# Changes to a minibinder against a Sphingomonas cupin domain-containing protein

The target is a cupin domain-containing protein from Sphingomonas.

Target sequence: MRIFGLMAACALATSASAQTDPTAFAKSAEVKAMVASMAHDIKPTEEMLYRPLLAQAPYTVAIEYWVKPKQAASHLKEAEFVTVLEGSGTLVSGGTLKNAHHWYDETDGGEIVGGTTRALKPGDTFFVPEGTPHWFGIDGGKLVMLTMHVPRPAH

Starting binder: MSVREVYEKVVEKVKKAKKGIPIKVEFEDGNYVLTVKKTKNLPVKVYFNDEGDIIKMIKIKKLPGNLKEKTRYSDLTEEEILEILLG

In silico complex, binder last:
């Protein structure tokens, strides 16, 4: 029993439906392979790797592989949908940012005051609206998330 | 710190290591971001606080279809900064 026959059948099905089916799709094995590759590639000086998984402009679904906590942030012109794939961590969200720095539509650094703290484990899912402060802590060496930044084209 | 002071600090470090690397300064509404281009498709963005310290760096690998891979760095030594910018 070998997977070569299955892979060939999947390739033919993909070719036949690609012209009539605009769906972006990744098998669970492909997702796991990307995470494994990111684990292999990440270096001690690196805080996070971001790699696109599915693309359907203007939307990109990506994997973020975090090994160090980031500074708190908020994103004025986009929301963020997240599902935790692997690892564990902490989400602090909401409230206001104190002593933060501002670059274009981004606010980074400082501390979240009055936020909500939540533990994160695989399968946890959340949505950060535009302008909402958020911070991720890393509790077991990594926090790996499937993410989509949801742009708002008007308003 | 003025945009010129931030630019000169980064340019001085890059010039000590290698010449000719393009550096773009972007500032709008008080925001400071430098883009250092080792090659056209591998820019590094350098983010500064109000005091001119480097807070984070993001290396971008541009892909077909306007997609990007990103590597984010923080808490870097000067040697690490130069390796990311020049190596």
């Amino acid at each position: 029993m070998r997977i070569f026959g299955l892979m060939a059948a999947c390739a033919l099905a993909t070719s036949a439906s690609a012209q009539t089916d605009p769906t972006a799709f990744a098998k669970s094995a492909e997702v796991k392979a990307m995470v494994a590759s990111m684990a292999h590639d990440i270096k001690p000086t690196e805080e996070m790797l971001y790699r696109p998984l599915l693309a359907q402009a203007p939307y990109t679904v990506a994997i973020e592989y975090w090994v160090k906590p980031k500074q708190a942030a908020s994103h004025l012109k986009e929301a963020e949908f997240v599902t935790v794939l692997e690892g564990s961590g902490t989400l602090v969200s909401g409230g206001t940012l104190k002593n933060a720095h501002h670059w274009y539509d981004e606010t980074d650094g400082g501390e979240i005051v009055g936020g909500t703290t939540r533990a994160l484990k695989p399968g946890d899912t959340f949505f950060v609206p535009e302008g909402t402060p958020h911070w991720f802590g890393i509790d077991g060496g990594k926090l790996v998330m499937l993410t989509m930044h949801v742009p708002r084209p008007a308003h | 710190m003025s945009v010129r002071e931030v630019y000169e600090k980064v340019v001085e470090k890059v010039k000590k290591a290698k010449k000719g690397i393009p550096i773009k300064v972007e500032f709008e509404d008080g925001n400071y971001v430098l883009t250092v281009k080792k090659t056209k498709n591998l820019p590094v963005k350098v983010y500064f606080n109000d005091e001119g310290d480097i807070i984070k760096m993001i290396k971008i690998k541009k892909l077909p279809g306007n997609l990007k891979e990103k590597t984010r760095y923080s808490d870097l030594t000067e040697e690490e900064i130069l390796e990311i910018l020049l190596g």

All structures here are computer models, and the effects on binding are predicted from them, not measured.

## Mutant 1: G52Q and K56N

The binder's G52 is a loop residue with no lasting target contact, while K56, on strand 4, forms a salt bridge with target D108. With both changed, the mutant scores far below the incumbent, which is the starting design. No reliable placement on the target emerges, so there are no new contacts to read. The missing salt bridge is a tempting explanation, but either change could be responsible.

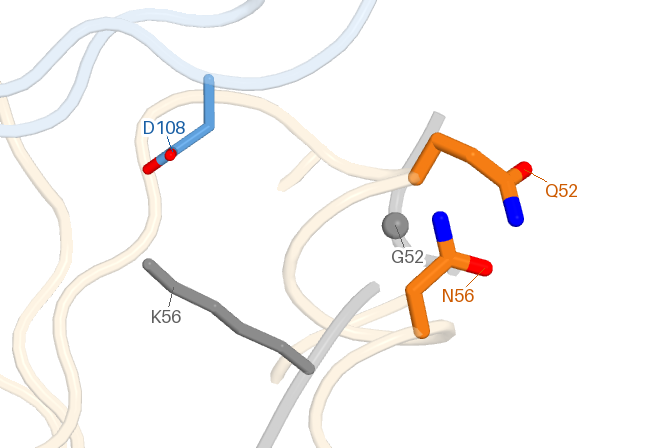
G52Q and K56N are overlaid on the earlier pose near target D108, with old side chains gray, new ones orange and target residues blue. Throughout, dashed lines are the polar contacts of just the one model drawn; the discussion ignores those that don't recur across predictions.

## Mutant 2: I54S and K56N

K56N again removes the partner of target D108, now alongside a change at I54, a strand 4 residue that does not consistently touch the target. The modelled interface deteriorates sharply. The binder docks differently, and neither S54 nor N56 engages the target. Trading isoleucine for a small polar residue may weaken the binder's own packing, though the pair cannot establish that.

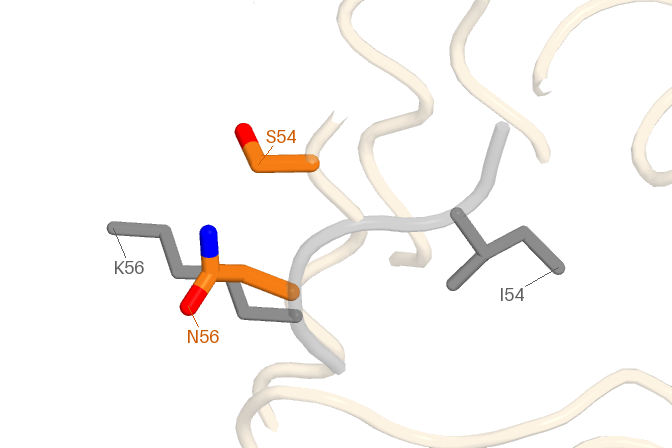
I54S and K56N are shown with the old binder laid onto the new pose and no target residue close enough to draw.

## Mutant 3: G52Q

Here the only change is at G52, the loop glycine without a regular target partner. The mutant is predicted to bind much worse than the incumbent, and its position on the target is uncertain. G52Q is therefore enough to cause a loss like that of mutant 1. Glycine permits backbone angles that glutamine disfavors, which may matter in this particular sequence background.

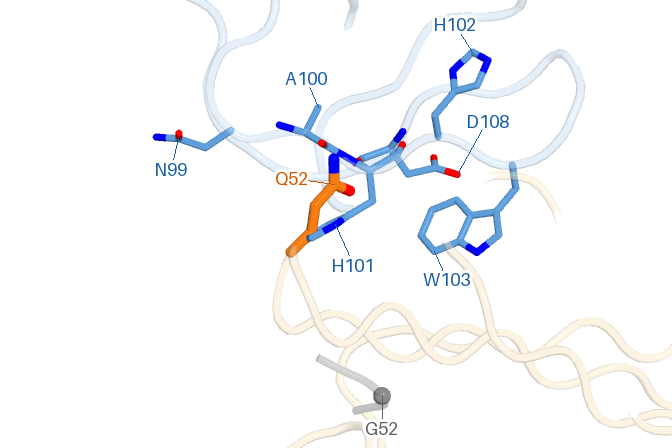
G52Q is overlaid on the earlier pose beside target N99 through W103 and D108.

## Mutant 4: E83D

E83 sits on the binder's helix 2 and has no persistent contact with the target. Shortening it to aspartate puts the mutant far below the incumbent. D83 has no partner either, but the binder shifts, parting its E28 from target Y104, its Y47 from target W103 and its N49 from target H101. Aspartate is a poorer helix former than glutamate, so a disturbance of the helix may carry through to the sheet.

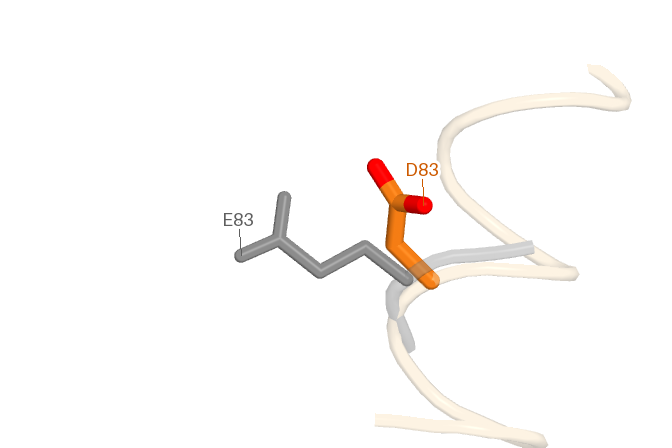
E83D is shown with the old binder laid onto the new pose and no target residue within drawing range.

## Mutant 5: I54S

Strand 4's I54, which lacks a stable target contact, now becomes serine on its own. Predicted binding is much worse, and the model finds no dependable docking. Mutant 2 thus needs no contribution from K56N to explain it. Isoleucine favors strands and offers hydrophobic bulk, so it probably supports the binder's sheet in a way serine cannot.

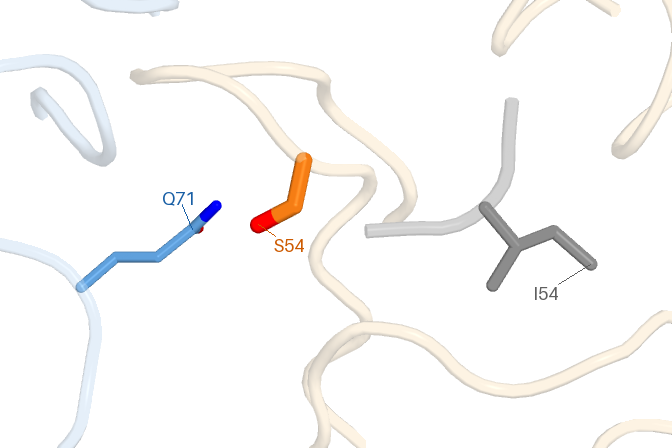
I54S is overlaid on the earlier pose near target Q71.

## Mutant 6: L67I

L67, on the binder's strand 5, rests against target P52 and A55. With isoleucine there, the modelled interface deteriorates severely, leaving no trustworthy pose. The two residues match in size and are both hydrophobic, so shape is the likely issue: isoleucine branches next to the backbone and may fit this patch poorly.

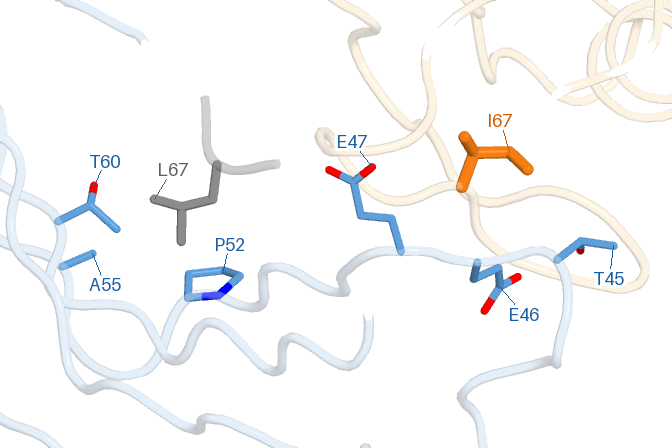
L67I is overlaid on the earlier pose among target residues including P52, A55 and T60.

## Mutant 7: N49L and S74G

The binder's N49, on strand 3, lies against target H101, and its loop residue S74 hydrogen-bonds to target E47. The double mutant scores far below the incumbent and cannot be placed with confidence. Glycine removes a hydroxyl and may loosen the loop after strand 5, while leucine replaces a polar group beside the histidine. Either could account for the loss.

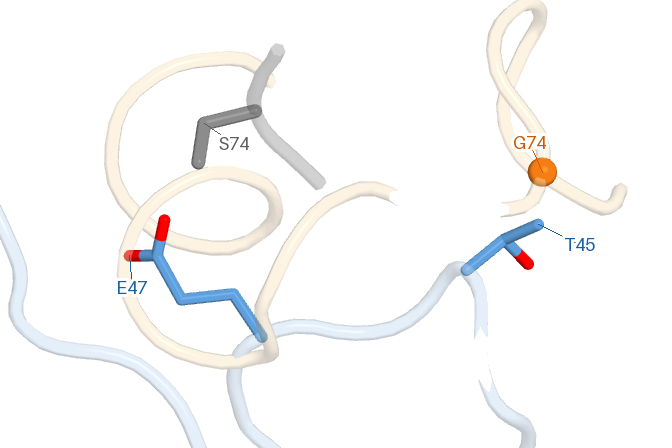
S74G is overlaid on the earlier pose next to target T45 and E47.

## Mutant 8: F27I and N31R

F27, on the binder's strand 1, has no regular target contact, whereas N31, on strand 2, leans on target W103. This mutant is predicted to bind far worse, and no convincing complex forms in the model. Arginine may crowd the tryptophan, or losing the phenylalanine ring may unsettle the fold. The two effects cannot be separated here.

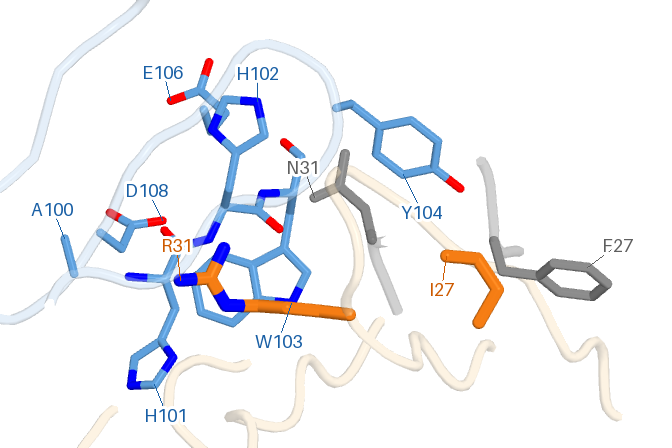
F27I and N31R are overlaid on the earlier pose near target A100 through Y104, E106 and D108.

## Mutant 9: L67Y

The binder leucine that covers target P52 and A55 now becomes tyrosine. The result falls far below the incumbent, with the docking unresolved. A large ring tipped with a hydroxyl is probably too much for this small nonpolar patch. Together with L67I, this suggests that the site selects for both leucine's size and its shape.

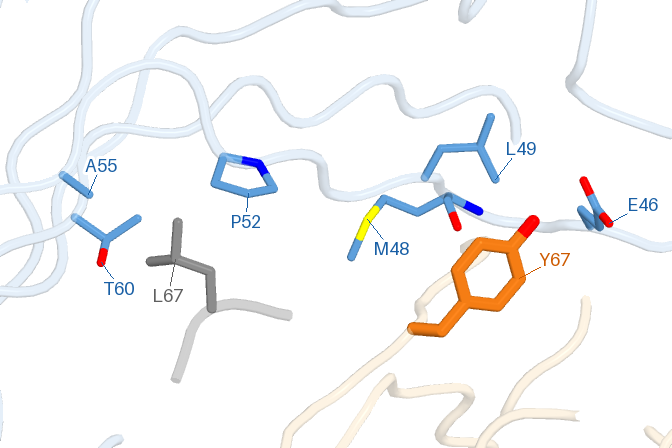
L67Y is overlaid on the earlier pose among target residues including L49, P52 and A55.

## Mutant 10: N66G and K68E

Both changes fall on the binder's strand 5, where N66 has no lasting target contact and K68 only grazes target Y50 and P52. The modelled interface improves, and this mutant becomes the incumbent, carrying both changes forward.

G66 and E68 touch the target no more than their predecessors do. The gains lie further along the binder, where S74 now packs against target E47 and L76 against target T45. Extra backbone freedom, or the charge reversal in this lysine-rich stretch, may let the strand seat better, but neither change can be credited alone.

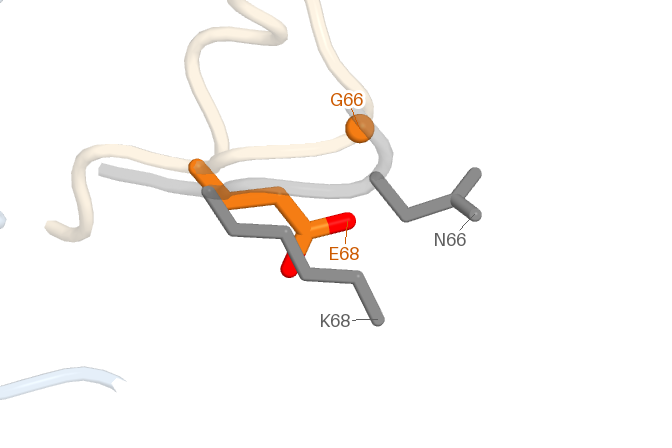
N66G and K68E are shown with no target residue near enough to draw.

## Mutant 11: Y32N

Y32, on the binder's strand 2, has no consistent partner on the target. With asparagine in its place, the mutant scores level with the incumbent and is not kept. N32 brushes target W103, and target Y104 gains a hydrogen bond from binder E28 and packing from binder N31. However, binder S74 stops packing against target E47, and binder R72 comes close to the similarly charged target K70. The gains and losses plausibly cancel.

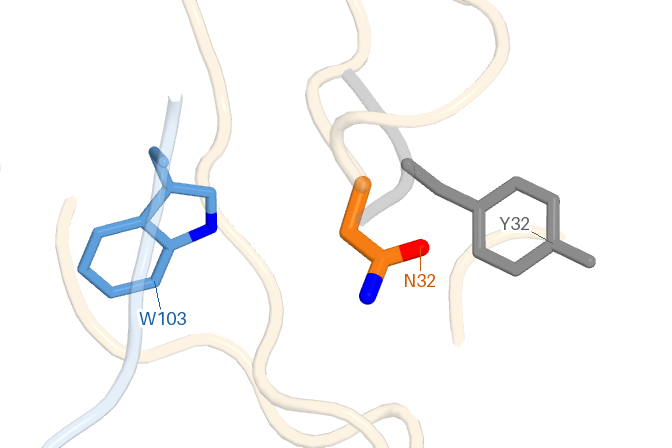
Y32N is shown beside target W103.

## Mutant 12: K56N and I84V

The binder's K56 still pairs with target D108, and I84, on helix 2, lightly touches target T45. Predicted binding is about the same after both changes, so the incumbent stays. N56 skims target W103, while V84 has no stable contact. The pose shifts, bringing binder Y47 onto target Y104 and taking binder N49 off target H101. The salt bridge appears dispensable in this background, perhaps because the new aromatic packing compensates.

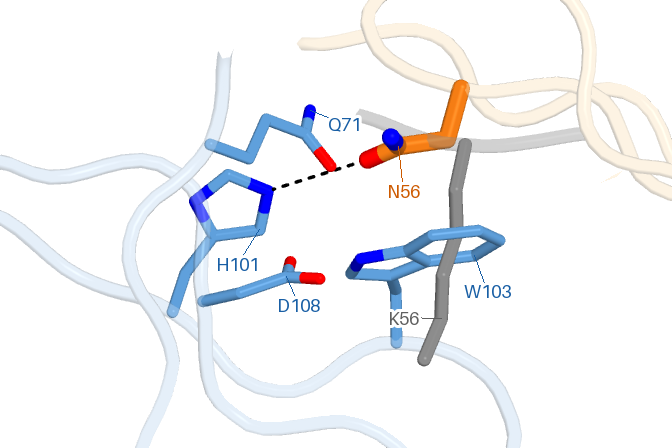
K56N is shown with target Q71, H101, W103 and D108.

## Mutant 13: E68D

E68, on the binder's strand 5, makes only glancing contact with target Y50 and P52. On changing it to aspartate, the modelled interface deteriorates greatly, and no reliable pose remains. Since lysine and glutamate are both accommodated here, charge alone is an unlikely explanation. Aspartate is shorter and less suited to a strand, and it may distort the segment that pairs with the target's backbone.

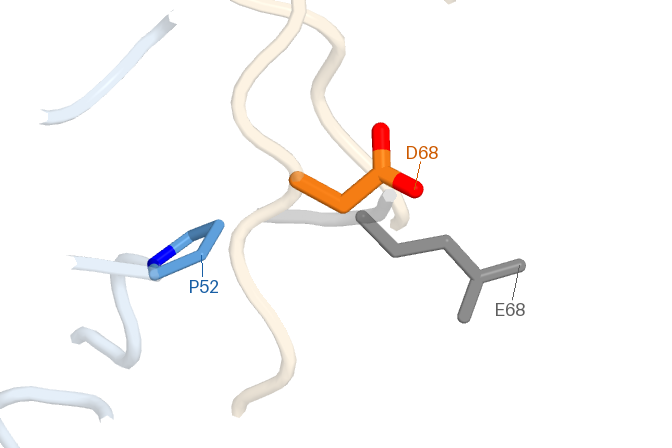
E68D is overlaid on the earlier pose near target P52.

## Mutant 14: G52Q

The loop glycine, still without a regular target contact, becomes glutamine in a binder that now carries N66G and K68E. The mutant scores above the incumbent and replaces it.

Q52 packs against target H101, which binder N49 and I55 leave as the pose shifts. Binder Y47 gains target Y104 and binder K56 gains target W103, although binder R72 moves near the positive target K70. The same change is very damaging in mutant 3, so its effect depends on the changes at 66 and 68. Perhaps a better seated strand 5 holds the binder in place while the sheet adjusts around the glutamine.

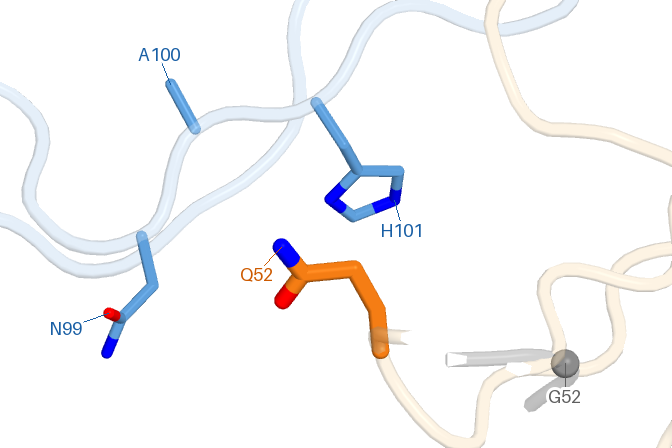
G52Q is shown near target N99, A100 and H101, with the old binder laid onto the new pose.

## Mutant 15: E69V

E69, on the binder's strand 5, lies against target R51. The valine mutant is predicted to bind much worse than the incumbent, and its docking is uncertain. Valine generally suits strands, so the likelier problem is the side chain itself: it has neither glutamate's reach nor a negative charge to complement the arginine.

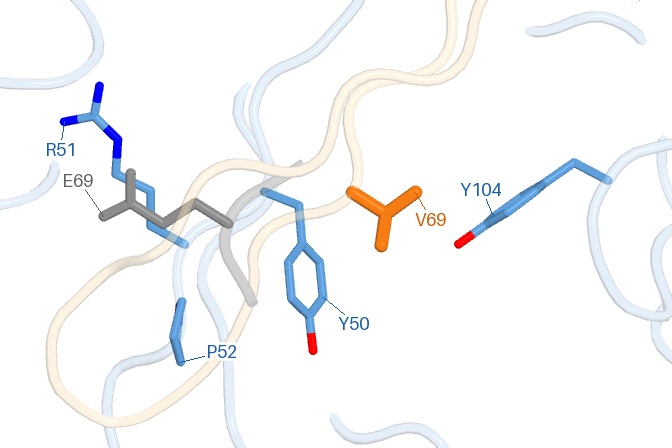
E69V is overlaid on the earlier pose with target Y50, R51, P52 and Y104.

## Mutant 16: K70V

The binder's K70, next along strand 5, packs against target Y50, and the two share a backbone hydrogen bond. Valine leaves the modelled interface essentially unchanged, and the incumbent is retained. V70 keeps both the hydrogen bond and the packing. This position seems to work through its main chain and some nonpolar surface, which either residue can supply.

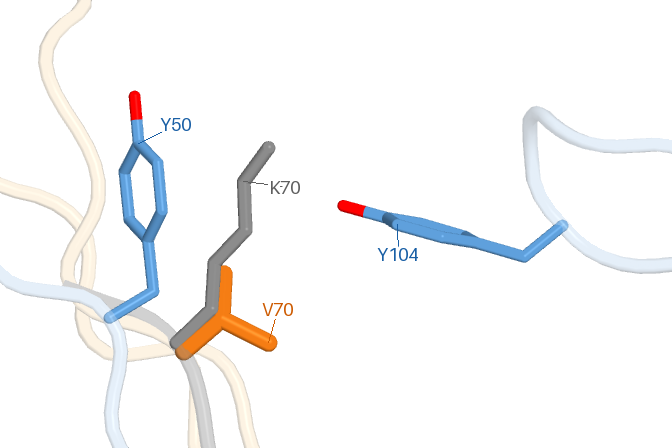
K70V is shown with target Y50 and Y104.

## Mutant 17: K56H

In the incumbent, binder K56 hydrogen-bonds to target Q71 and rests on target W103. The histidine mutant scores about the same and is not carried forward. H56 stays on the tryptophan and moves its hydrogen bond to target H101, while binder I54 picks up target Q71. Binder R72 is no longer close to target K70, but binder S74 loses its hydrogen bond to target E47. These look like roughly even trades.

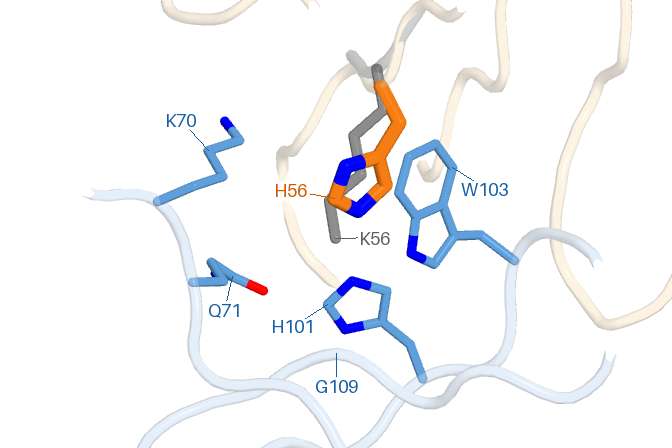
K56H is shown among target residues including Q71, H101 and W103.

## The design with G52Q, N66G and K68E

The best design overall is mutant 14. It is predicted to bind far better than the starting binder, and its interface is modelled with confidence.

Final binder: MSVREVYEKVVEKVKKAKKGIPIKVEFEDGNYVLTVKKTKNLPVKVYFNDEQDIIKMIKIKKLPGGLEEKTRYSDLTEEEILEILLG

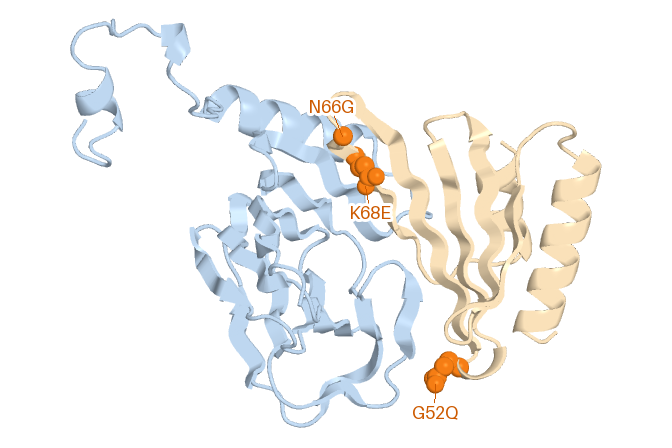
The whole final complex is shown with the target pale blue, the binder pale orange and the changes G52Q, N66G and K68E as orange spheres.

## What this target wants from a binder

The predictions favor a binder strand paired with the target strand running from E47 to P52. Binder K70 makes backbone hydrogen bonding with target Y50, and binder R72 does so with target E47 and M48, also forming a salt bridge to that glutamate. Along the binder strand, the preferred side chains are leucine at 67, against target P52 and A55, and glutamate at 69, against target R51, while 70 accepts lysine or valine. Binder T71, Y73, S74, L76 and E80 extend the interface over target T45 through E47, though none is tested alone.

The other main surface is the target's aromatic stretch from H101 to Y104, met by binder D29, N31, Y47, Q52, I54, K56, I58 and I60. Position 56 is fairly permissive, taking lysine, histidine or, in one background, asparagine. Glutamine at 52 is favored with G66 and E68 in place and strongly disfavored without them.

The predictions argue against isoleucine or tyrosine at binder position 67, valine at 69, serine at 54 and aspartate at 68 or 83, and against the pairs N49L with S74G and F27I with N31R. Several of these changes look conservative or fall on residues with little target contact, which suggests that the framework holding the binder's strands in place needs as much care as the contacts themselves.